# Fitting an antibody to a lysine-rich synthetase surface

The surface this antibody covers consists of helices and adjoining loops, where lysines and an arginine lie among nonpolar side chains. It belongs to the nondiscriminating glutamyl-tRNA synthetase EARS2, mitochondrial-like isoform X1, of Eurosta solidaginis.

Target sequence: MLESPTNTQYLVRRVQAMIKQAYPKEQNLDLDDHHIENVLMWAAKRLTFLQDLTDSKLSFLWVRPNDFKLKYITHVFLEQMQSLIEHLACAQFTKDKLNGKLKKFADKNQLKFATFMKTLRSVLSGLKEGPGVAEMMNILSSEAVLQRLKSCINKQREQADQKQQRNNEI

Starting antibody Fv: VH: QVQLQQSGPGLVKPSQTLSLTCTVAGGSISDFDGSWSWIRQPAGKGLEWIGRIGFSGSTSYNPSLKSRVTISVDTSKNQFSLRLSSVTAEDTAVYYCAREYFYDSEDWEYMDVWGKGTTVTVSS VL: AIRMTQSPSSLSASVGDRVTITCQASQDIINELNWYQQKPGKAPKLLIYVASNLQTGVPSRFSGSGFGTDFTFTISSLQPEDIATYYCQQDYIYPETFGQGTKLEIK

This is the structural model for those sequences.
Amino acid sequence: MLESPTNTQYLVRRVQAMIKQAYPKEQNLDLDDHHIENVLMWAAKRLTFLQDLTDSKLSFLWVRPNDFKLKYITHVFLEQMQSLIEHLACAQFTKDKLNGKLKKFADKNQLKFATFMKTLRSVLSGLKEGPGVAEMMNILSSEAVLQRLKSCINKQREQADQKQQRNNEI
Amino acid sequence: QVQLQQSGPGLVKPSQTLSLTCTVAGGSISDFDGSWSWIRQPAGKGLEWIGRIGFSGSTSYNPSLKSRVTISVDTSKNQFSLRLSSVTAEDTAVYYCAREYFYDSEDWEYMDVWGKGTTVTVSS
Amino acid sequence: AIRMTQSPSSLSASVGDRVTITCQASQDIINELNWYQQKPGKAPKLLIYVASNLQTGVPSRFSGSGFGTDFTFTISSLQPEDIATYYCQQDYIYPETFGQGTKLEIK
Repeated sequence: MLESPTNTQYLVRRVQAMIKQAYPKEQNLDLDDHHIENVLMWAAKRLTFLQDLTDSKLSFLWVRPNDFKLKYITHVFLEQMQSLIEHLACAQFTKDKLNGKLKKFADKNQLKFATFMKTLRSVLSGLKEGPGVAEMMNILSSEAVLQRLKSCINKQREQADQKQQRNNEI
Repeated sequence: QVQLQQSGPGLVKPSQTLSLTCTVAGGSISDFDGSWSWIRQPAGKGLEWIGRIGFSGSTSYNPSLKSRVTISVDTSKNQFSLRLSSVTAEDTAVYYCAREYFYDSEDWEYMDVWGKGTTVTVSS
Repeated sequence: AIRMTQSPSSLSASVGDRVTITCQASQDIINELNWYQQKPGKAPKLLIYVASNLQTGVPSRFSGSGFGTDFTFTISSLQPEDIATYYCQQDYIYPETFGQGTKLEIK
């Protein structure tokens, strides 16, 4: 059953304060009210204390990756990532449905599944370890996942454009 | 525990098609969401990956063999197979089948089960 | 295709010696490298996966390390039963490729 709106808003404000205190130097925290409500619903079945949300393995909930480990990302993965964005745009973002779709996508596109999943983890979280990729996607929901995938592609295009401009200069 | 049982002829004439079968015991091909692979090893030499077939039916083949290789699955017999056409003496080797497994929580993938091998000689 | 180069091609050592085998990839494969042991007449047996993880049932004297292009396999104290040929294998991209092997013998 849903809690009363007053209790939910109280918890949202408390989480915002707690996360700001946990990441005092971060300028771009994900603290939108709707996002925190989704995280709280996810956490209610999994966490004992509200403070557990500050665990470093859950930093992907709050901190948007900005420094991708591009060594996991090949030219082939970048082309396939644009197709992945289109595939995920219509998908249900439940853990079981996402795992099936990711495995089938990798298989059909001749991607080594471990390499593909390590790439997605880096793009979504910037972390080496943490929850499984499908679980992260489930918690973040489709809008946040797609934004992070698009951000990775855009940074790669910017870097390629800068390299091409440098090569064309005298 | 999954085991891989290989079968197929040990002698094949030049220009013919080599056909090998790997039967999965202790598990079901249709319930597995990874890959089934073939690898070969000429006598006294190293290992050469031939190709794989995934659970969706997608295949990936070694480019050095691509035009001659077909890997297929028969779920009703719980088997996957290798066909290598137009064989020559250079195709004489021990042929292995293998299962490639993926651990979701750690993004780990490796060939965890191997068949015992089938020695194939290509000779007139 | 990614070329995998092992060194040395063959090696003789005494029981109790520390043995080191190297594997170099022709391009960055991050940590997607496995090590196999093959005894005469047997299929390869996985020892180490993802550069450094010991497969269940493999003795702790075996270890691996590396990232990128340069990888190392070590037997800390050679035992008589470790006589075999050792192969590295990348599974970063298709086609998967193996090193040429290192034949290990006891002096």

All structures and outcomes here are computed, and experiments might disagree. Numbering is sequential along each chain. Each candidate is built on the template, the best design so far, and compared with it.

## 1. Candidate one

What follows from heavy-chain p.Asp33Phe and p.Ser105Glu with light-chain p.Tyr92Leu?

The candidate outperforms in silico and becomes the template. Heavy-chain position 33 trades a salt bridge with target Lys103 for packing against target Asn99 and Phe113, plausibly burying nonpolar surface. Heavy-chain Glu105 finds no stable partner, and light-chain Leu92 preserves tyrosine's contacts with target Thr115. No edit earns the credit alone.

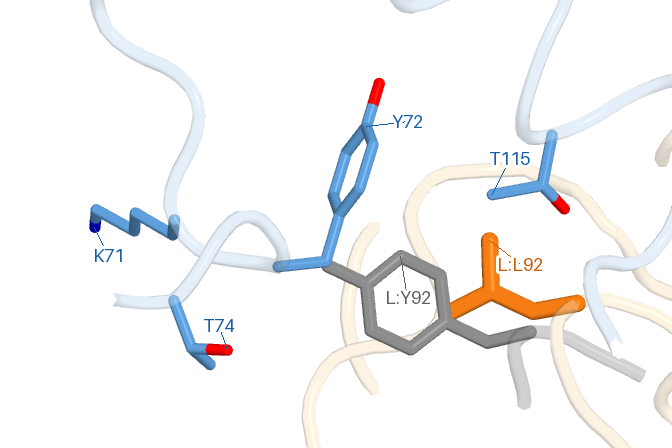
Light-chain p.Tyr92Leu, old side chain gray and new orange, with target Tyr72 and Thr115 in blue. Here and below, any dashes link polar atoms that lie close in one sampled model; only those that persist from model to model count as bonds in the text.

## 2. Candidate two

How do light-chain p.Ile30Leu, p.Glu32Ala and p.Asp91Asn fare?

They are predicted to be strongly deleterious. The original residues respectively touch target Tyr72, form a salt bridge with target Lys118 and rest against target Lys112. The candidate cannot be placed reliably, so the cause stays open.

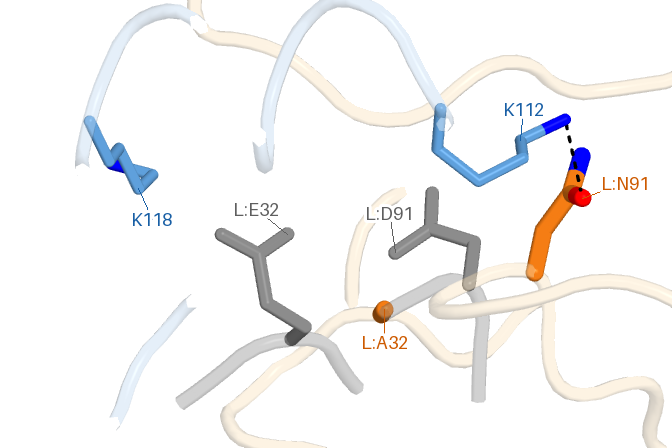
Light-chain p.Asp91Asn and p.Glu32Ala with target Lys112 and Lys118.

## 3. Candidate three

What about heavy-chain p.Ser58Ile and p.Asp107Ile with light-chain p.Glu32Leu?

This set is superior by the score and is carried forward. Heavy-chain Ile58 reaches target Lys108 as well as target Asp107. Heavy-chain Ile107 exchanges a salt bridge with target Arg121 for packing along target Met117, Lys118 and Arg121. Light-chain Leu32 lies against target Tyr72 and Lys118, giving up the bridge to that lysine. The long carbon stems of lysine and arginine may accommodate such nonpolar partners.

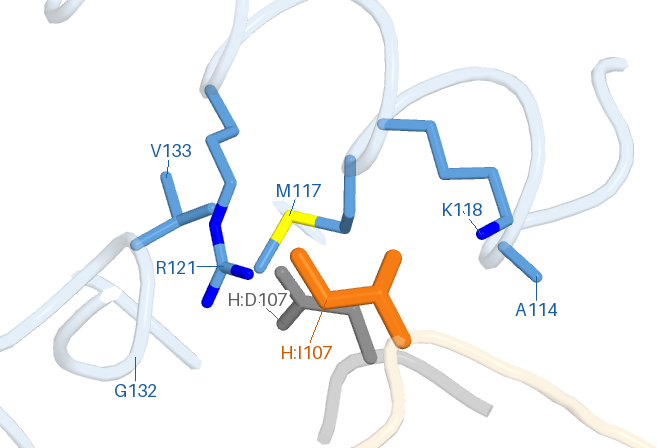
Heavy-chain p.Asp107Ile with target Met117, Lys118 and Arg121.

## 4. Candidate four

Where do heavy-chain p.Gly54Ser, p.Phe102Glu and p.Glu109His lead?

They are expected to hurt badly, and no dependable complex emerges. In the template, heavy-chain Phe102 covers target Phe113, Ala114 and Met117, while heavy-chain Glu109 hydrogen-bonds to the backbone of the first two. A charge may suit that nonpolar patch poorly, and histidine may not reproduce those bonds.

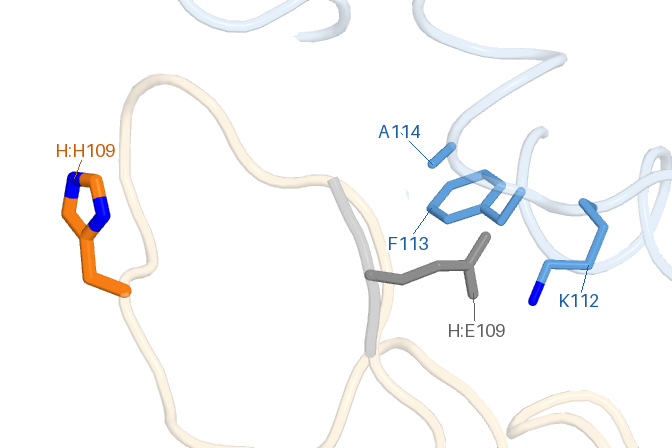
Heavy-chain p.Glu109His, laid onto the template's pose, with target Lys112, Phe113 and Ala114.

## 5. Candidate five

What happens with heavy-chain p.Ile58Leu, p.Glu105Pro and p.Glu109Leu?

The candidate is far inferior by the score, and its placement is uncertain. Leucine cannot make heavy-chain Glu109's side-chain hydrogen bonds, which is one possible cause. Proline may also constrain the loop, and replacing heavy-chain Ile58 may disturb packing against target Asp107 and Lys108.

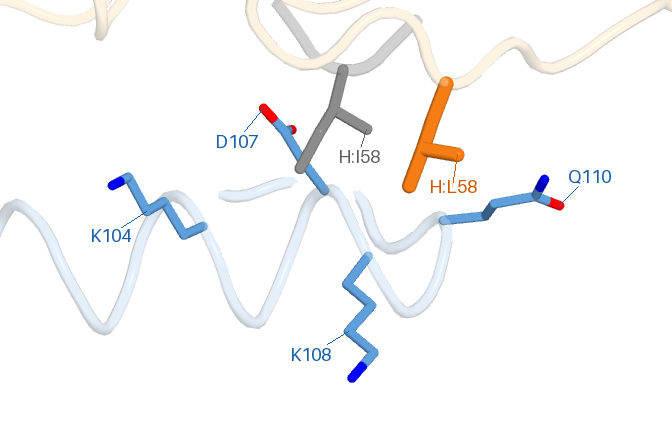
Heavy-chain p.Ile58Leu with target Asp107 and Lys108.

## 6. Candidate six

How about heavy-chain p.Ser60Arg with light-chain p.Leu32Phe and p.Tyr94Gly?

This combination underperforms severely in silico, without a trustworthy pose. Glycine removes a ring that spans target Gln110, Leu111 and Lys112. Arginine replaces a small hydrogen-bond partner of target Gln110, and phenylalanine adds bulk where leucine meets target Tyr72 and Lys118. Lost packing and crowding are both plausible.

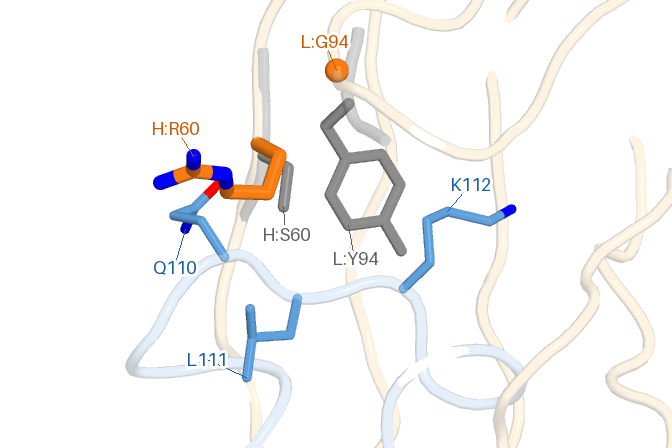
Heavy-chain p.Ser60Arg and light-chain p.Tyr94Gly, laid onto the template's pose, with target Gln110, Leu111 and Lys112.

## 7. Candidate seven

What comes of heavy-chain p.Phe32Val and p.Ile107Asp with light-chain p.Leu32Glu?

They are predicted to be beneficial, giving a new template. The two reversions restore salt bridges with target Arg121 and Lys118. Heavy-chain Val32 drops phenylalanine's contacts with target Asp96 and Gly100, but its backbone and that of heavy-chain Gly34 now hydrogen-bond to target Lys103. The gain could reflect charge pairing, a better-seated loop or both.

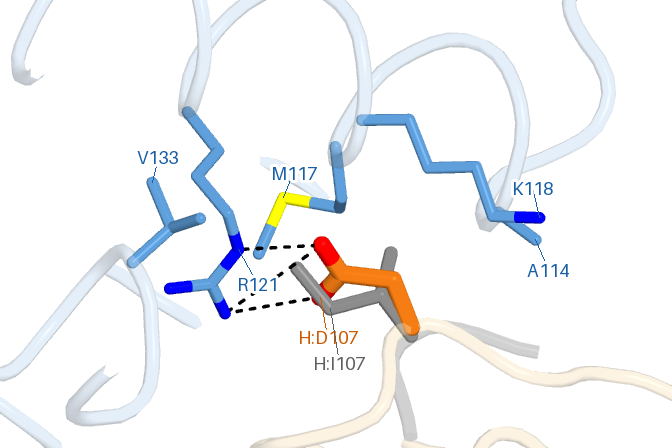
Heavy-chain p.Ile107Asp with target Met117, Lys118 and Arg121.

## 8. Candidate eight

How do heavy-chain p.Gly34Leu, p.Asp104Glu and p.Glu109Gln compare?

They are expected to hurt. Heavy-chain Gln109 keeps a hydrogen bond to target Ala114 but forfeits the salt bridge with target Lys112. Heavy-chain positions 32 and 34 lose their backbone bonds to target Lys103. A new bridge from heavy-chain Glu104 to target Lys95 apparently fails to compensate.

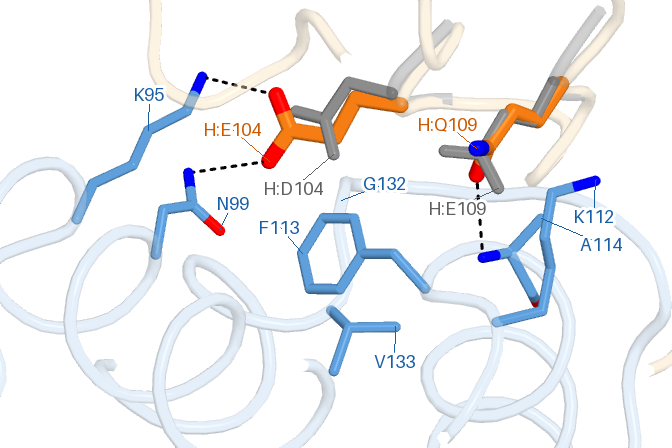
Heavy-chain p.Asp104Glu and p.Glu109Gln with target Lys95, Lys112 and Ala114.

## 9. Candidate nine

What should we expect from heavy-chain p.Thr59Ile with light-chain p.Asp91Tyr and p.Tyr94Gln?

The result is far inferior by the score, with no reliable structure. Light-chain Asp91 and Tyr94 supply a salt bridge and aromatic packing at target Lys112, so replacing both may disrupt that site. Heavy-chain Thr59 bonds to target Gln110 through its backbone, making its side chain a less obvious suspect.

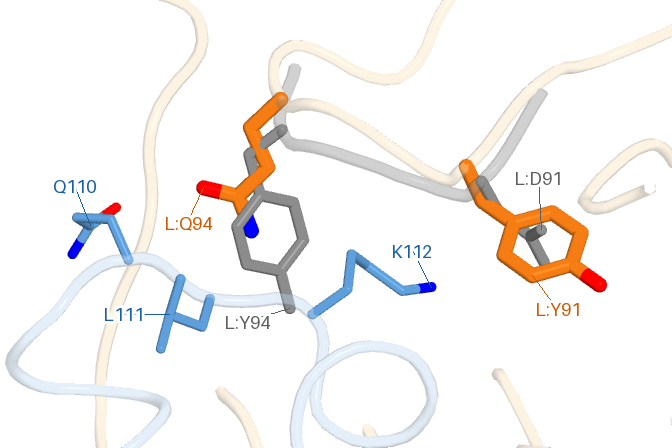
Light-chain p.Tyr94Gln and p.Asp91Tyr, laid onto the template's pose, with target Gln110, Leu111 and Lys112.

## 10. Candidate ten

What do heavy-chain p.Ser60Thr and p.Asp104Glu do alongside light-chain p.Asp91Asn?

They are predicted to be neutral, so the template stays. Heavy-chain Thr60 adds packing to the hydrogen bond with target Gln110, and heavy-chain Glu104 pairs with target Lys95. Light-chain Asn91 hydrogen-bonds to target Lys112 without the salt bridge. These effects may cancel or simply be small.

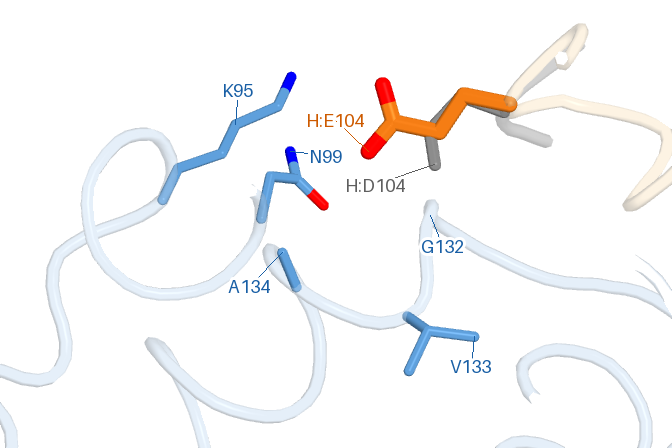
Heavy-chain p.Asp104Glu with target Lys95 and Gly132.

## 11. Candidate eleven

And heavy-chain p.Thr59Ser with light-chain p.Asn31Gln and p.Leu92Val?

The candidate roughly ties in silico and is not adopted. Backbone hydrogen bonds persist from heavy-chain Ser59 to target Gln110 and from light-chain Val92 to target Thr115, which may explain the tolerance. Light-chain position 31 loses only a glancing contact with target Lys118.

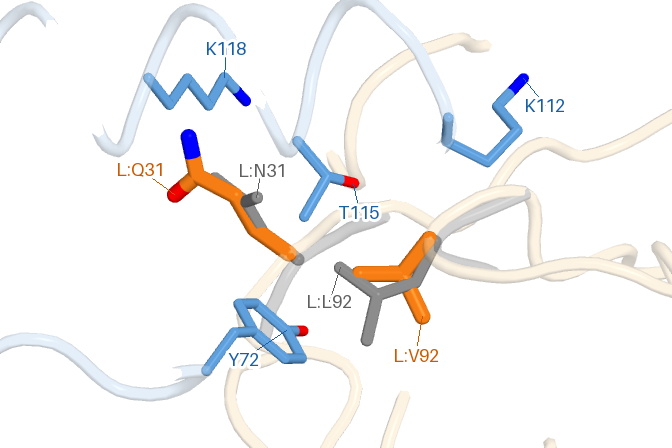
Light-chain p.Leu92Val and p.Asn31Gln with target Tyr72, Thr115 and Lys118.

## 12. Candidate twelve

What if heavy-chain p.Asp104Ala accompanies heavy-chain p.Ser60Thr and light-chain p.Asp91Asn?

The prediction is neutral, leaving the template in place. Alanine, like aspartate, only grazes target Arg121, Gly132 and Val133. This candidate differs from the tenth solely at heavy-chain position 104, so glutamate's bridge to target Lys95 seems to add little.

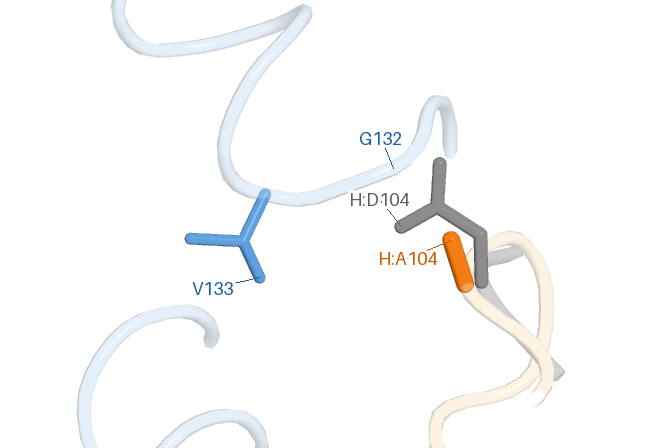
Heavy-chain p.Asp104Ala with target Gly132 and Val133.

## 13. Candidate thirteen

How does the design take heavy-chain p.Phe55Ser and p.Thr59Ala with light-chain p.Glu96Thr?

It is about level by the score, and the template stands. Heavy-chain position 55 loses its packing against target Gly100 and Lys103, and light-chain position 96 its bridge to target Lys112. New contacts between heavy-chain Glu109 and target Lys112 may compensate, while heavy-chain Ala59 retains the backbone bond.

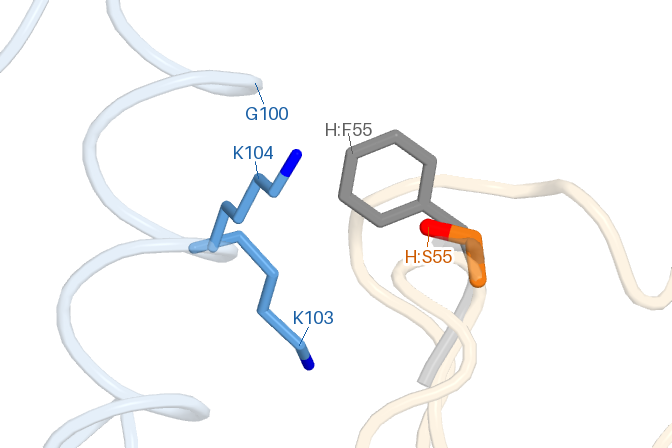
Heavy-chain p.Phe55Ser with target Gly100, Lys103 and Lys104.

## 14. Candidate fourteen

What is the effect of heavy-chain p.Gly54Ala, p.Ser60Thr and p.Asp107His?

The candidate underperforms in silico. Histidine contacts target Arg121 without aspartate's salt bridge. Alanine presses against target Asp107, threonine keeps the bond to target Gln110, and heavy-chain Val32 and Gly34 lose their bonds to target Lys103. Since candidate three improves without the arginine bridge, its loss may not be the whole explanation.

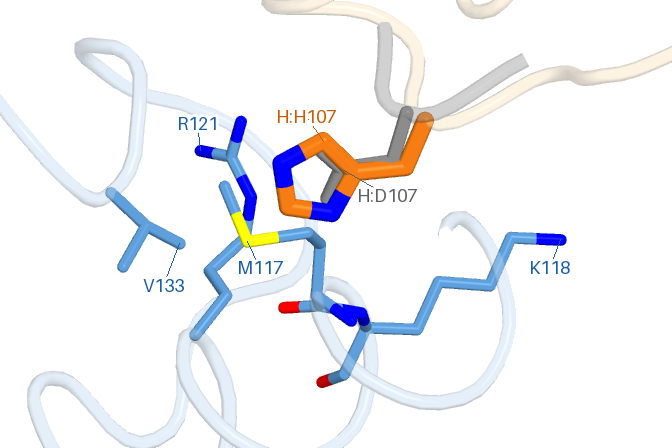
Heavy-chain p.Asp107His with target Met117, Lys118 and Arg121.

## 15. Candidate fifteen

Where does heavy-chain p.Ser56Asp with light-chain p.Ile30Tyr and p.Glu96Leu land?

The set is predicted to be neutral and is not kept. Light-chain Tyr30 adds a hydrogen bond to the backbone of target Lys71. Possibly offsetting this, salt bridges from light-chain positions 28 and 96 disappear, and heavy-chain Asp56 sits near the like charge of target Asp107.

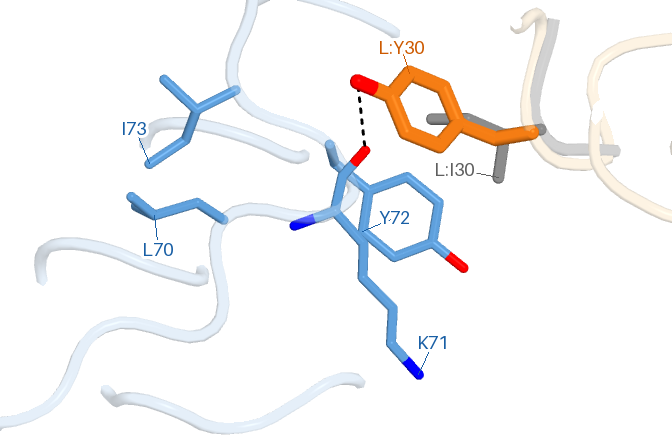
Light-chain p.Ile30Tyr with target Lys71 and Tyr72.

## 16. Candidate sixteen

What do heavy-chain p.Phe55Arg, p.Phe102Val and p.Glu106Asp bring?

They are expected to hurt greatly. Valine reaches target Phe113 but no longer target Ala114 or Met117, suggesting it is too small for the patch. Arginine merely brushes target Gly100 and adds positive charge near target lysines. Aspartate's new contacts with target Met117 and Val133 do not rescue the candidate.

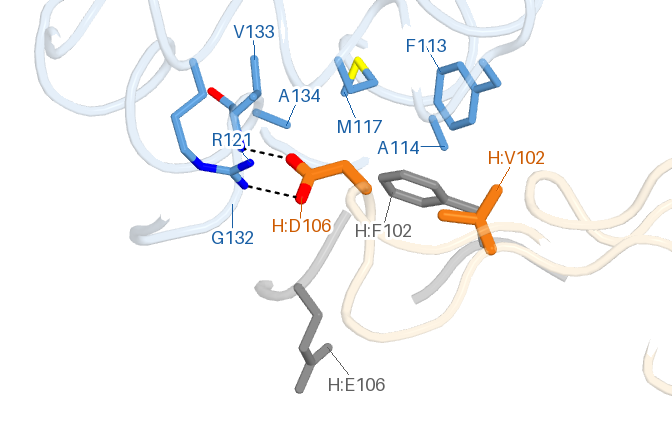
Heavy-chain p.Phe102Val and p.Glu106Asp with target Phe113, Ala114, Met117 and Val133.

## What the predictions favor

Candidate seven is best overall, far superior to the start by the score, with a confidently modelled interface. It carries heavy-chain p.Phe32Val, p.Asp33Phe, p.Ser58Ile and p.Ser105Glu, plus light-chain p.Tyr92Leu.

Final sequence: VH: QVQLQQSGPGLVKPSQTLSLTCTVAGGSISDVFGSWSWIRQPAGKGLEWIGRIGFSGITSYNPSLKSRVTISVDTSKNQFSLRLSSVTAEDTAVYYCAREYFYDEEDWEYMDVWGKGTTVTVSS VL: AIRMTQSPSSLSASVGDRVTITCQASQDIINELNWYQQKPGKAPKLLIYVASNLQTGVPSRFSGSGFGTDFTFTISSLQPEDIATYYCQQDLIYPETFGQGTKLEIK

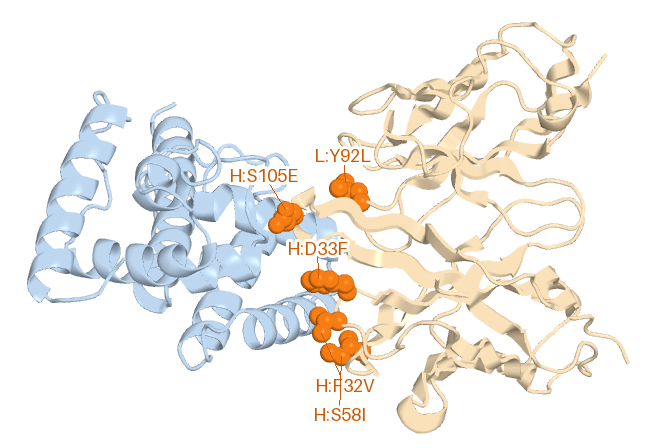
The final complex, target pale blue and binder pale orange, with side chains that differ from the start as orange spheres.

The predictions favor acidic partners for the target's basic residues: heavy-chain Glu100 and Glu109 at target Lys112, heavy-chain Asp107 at target Arg121, and light-chain Glu32 at target Lys118. Not every bridge appears necessary, since light-chain Asn91 and uncharged residues at light-chain position 96 occur in neutral candidates.

They also favor rings at heavy-chain positions 33 and 102 around target Phe113, and at light-chain position 94 along target Gln110 to Lys112. Heavy-chain Ile58 supplies nonpolar packing, while the compact heavy-chain Val32 and Gly34 offer their backbones to target Lys103.

Because edits arrive in groups, individual blame remains an inference. Still, every candidate that replaces heavy-chain Phe102, heavy-chain Glu109 or light-chain Tyr94 underperforms, as do both that add arginine. The predictions favor keeping those three residues and avoiding extra positive charge against this surface.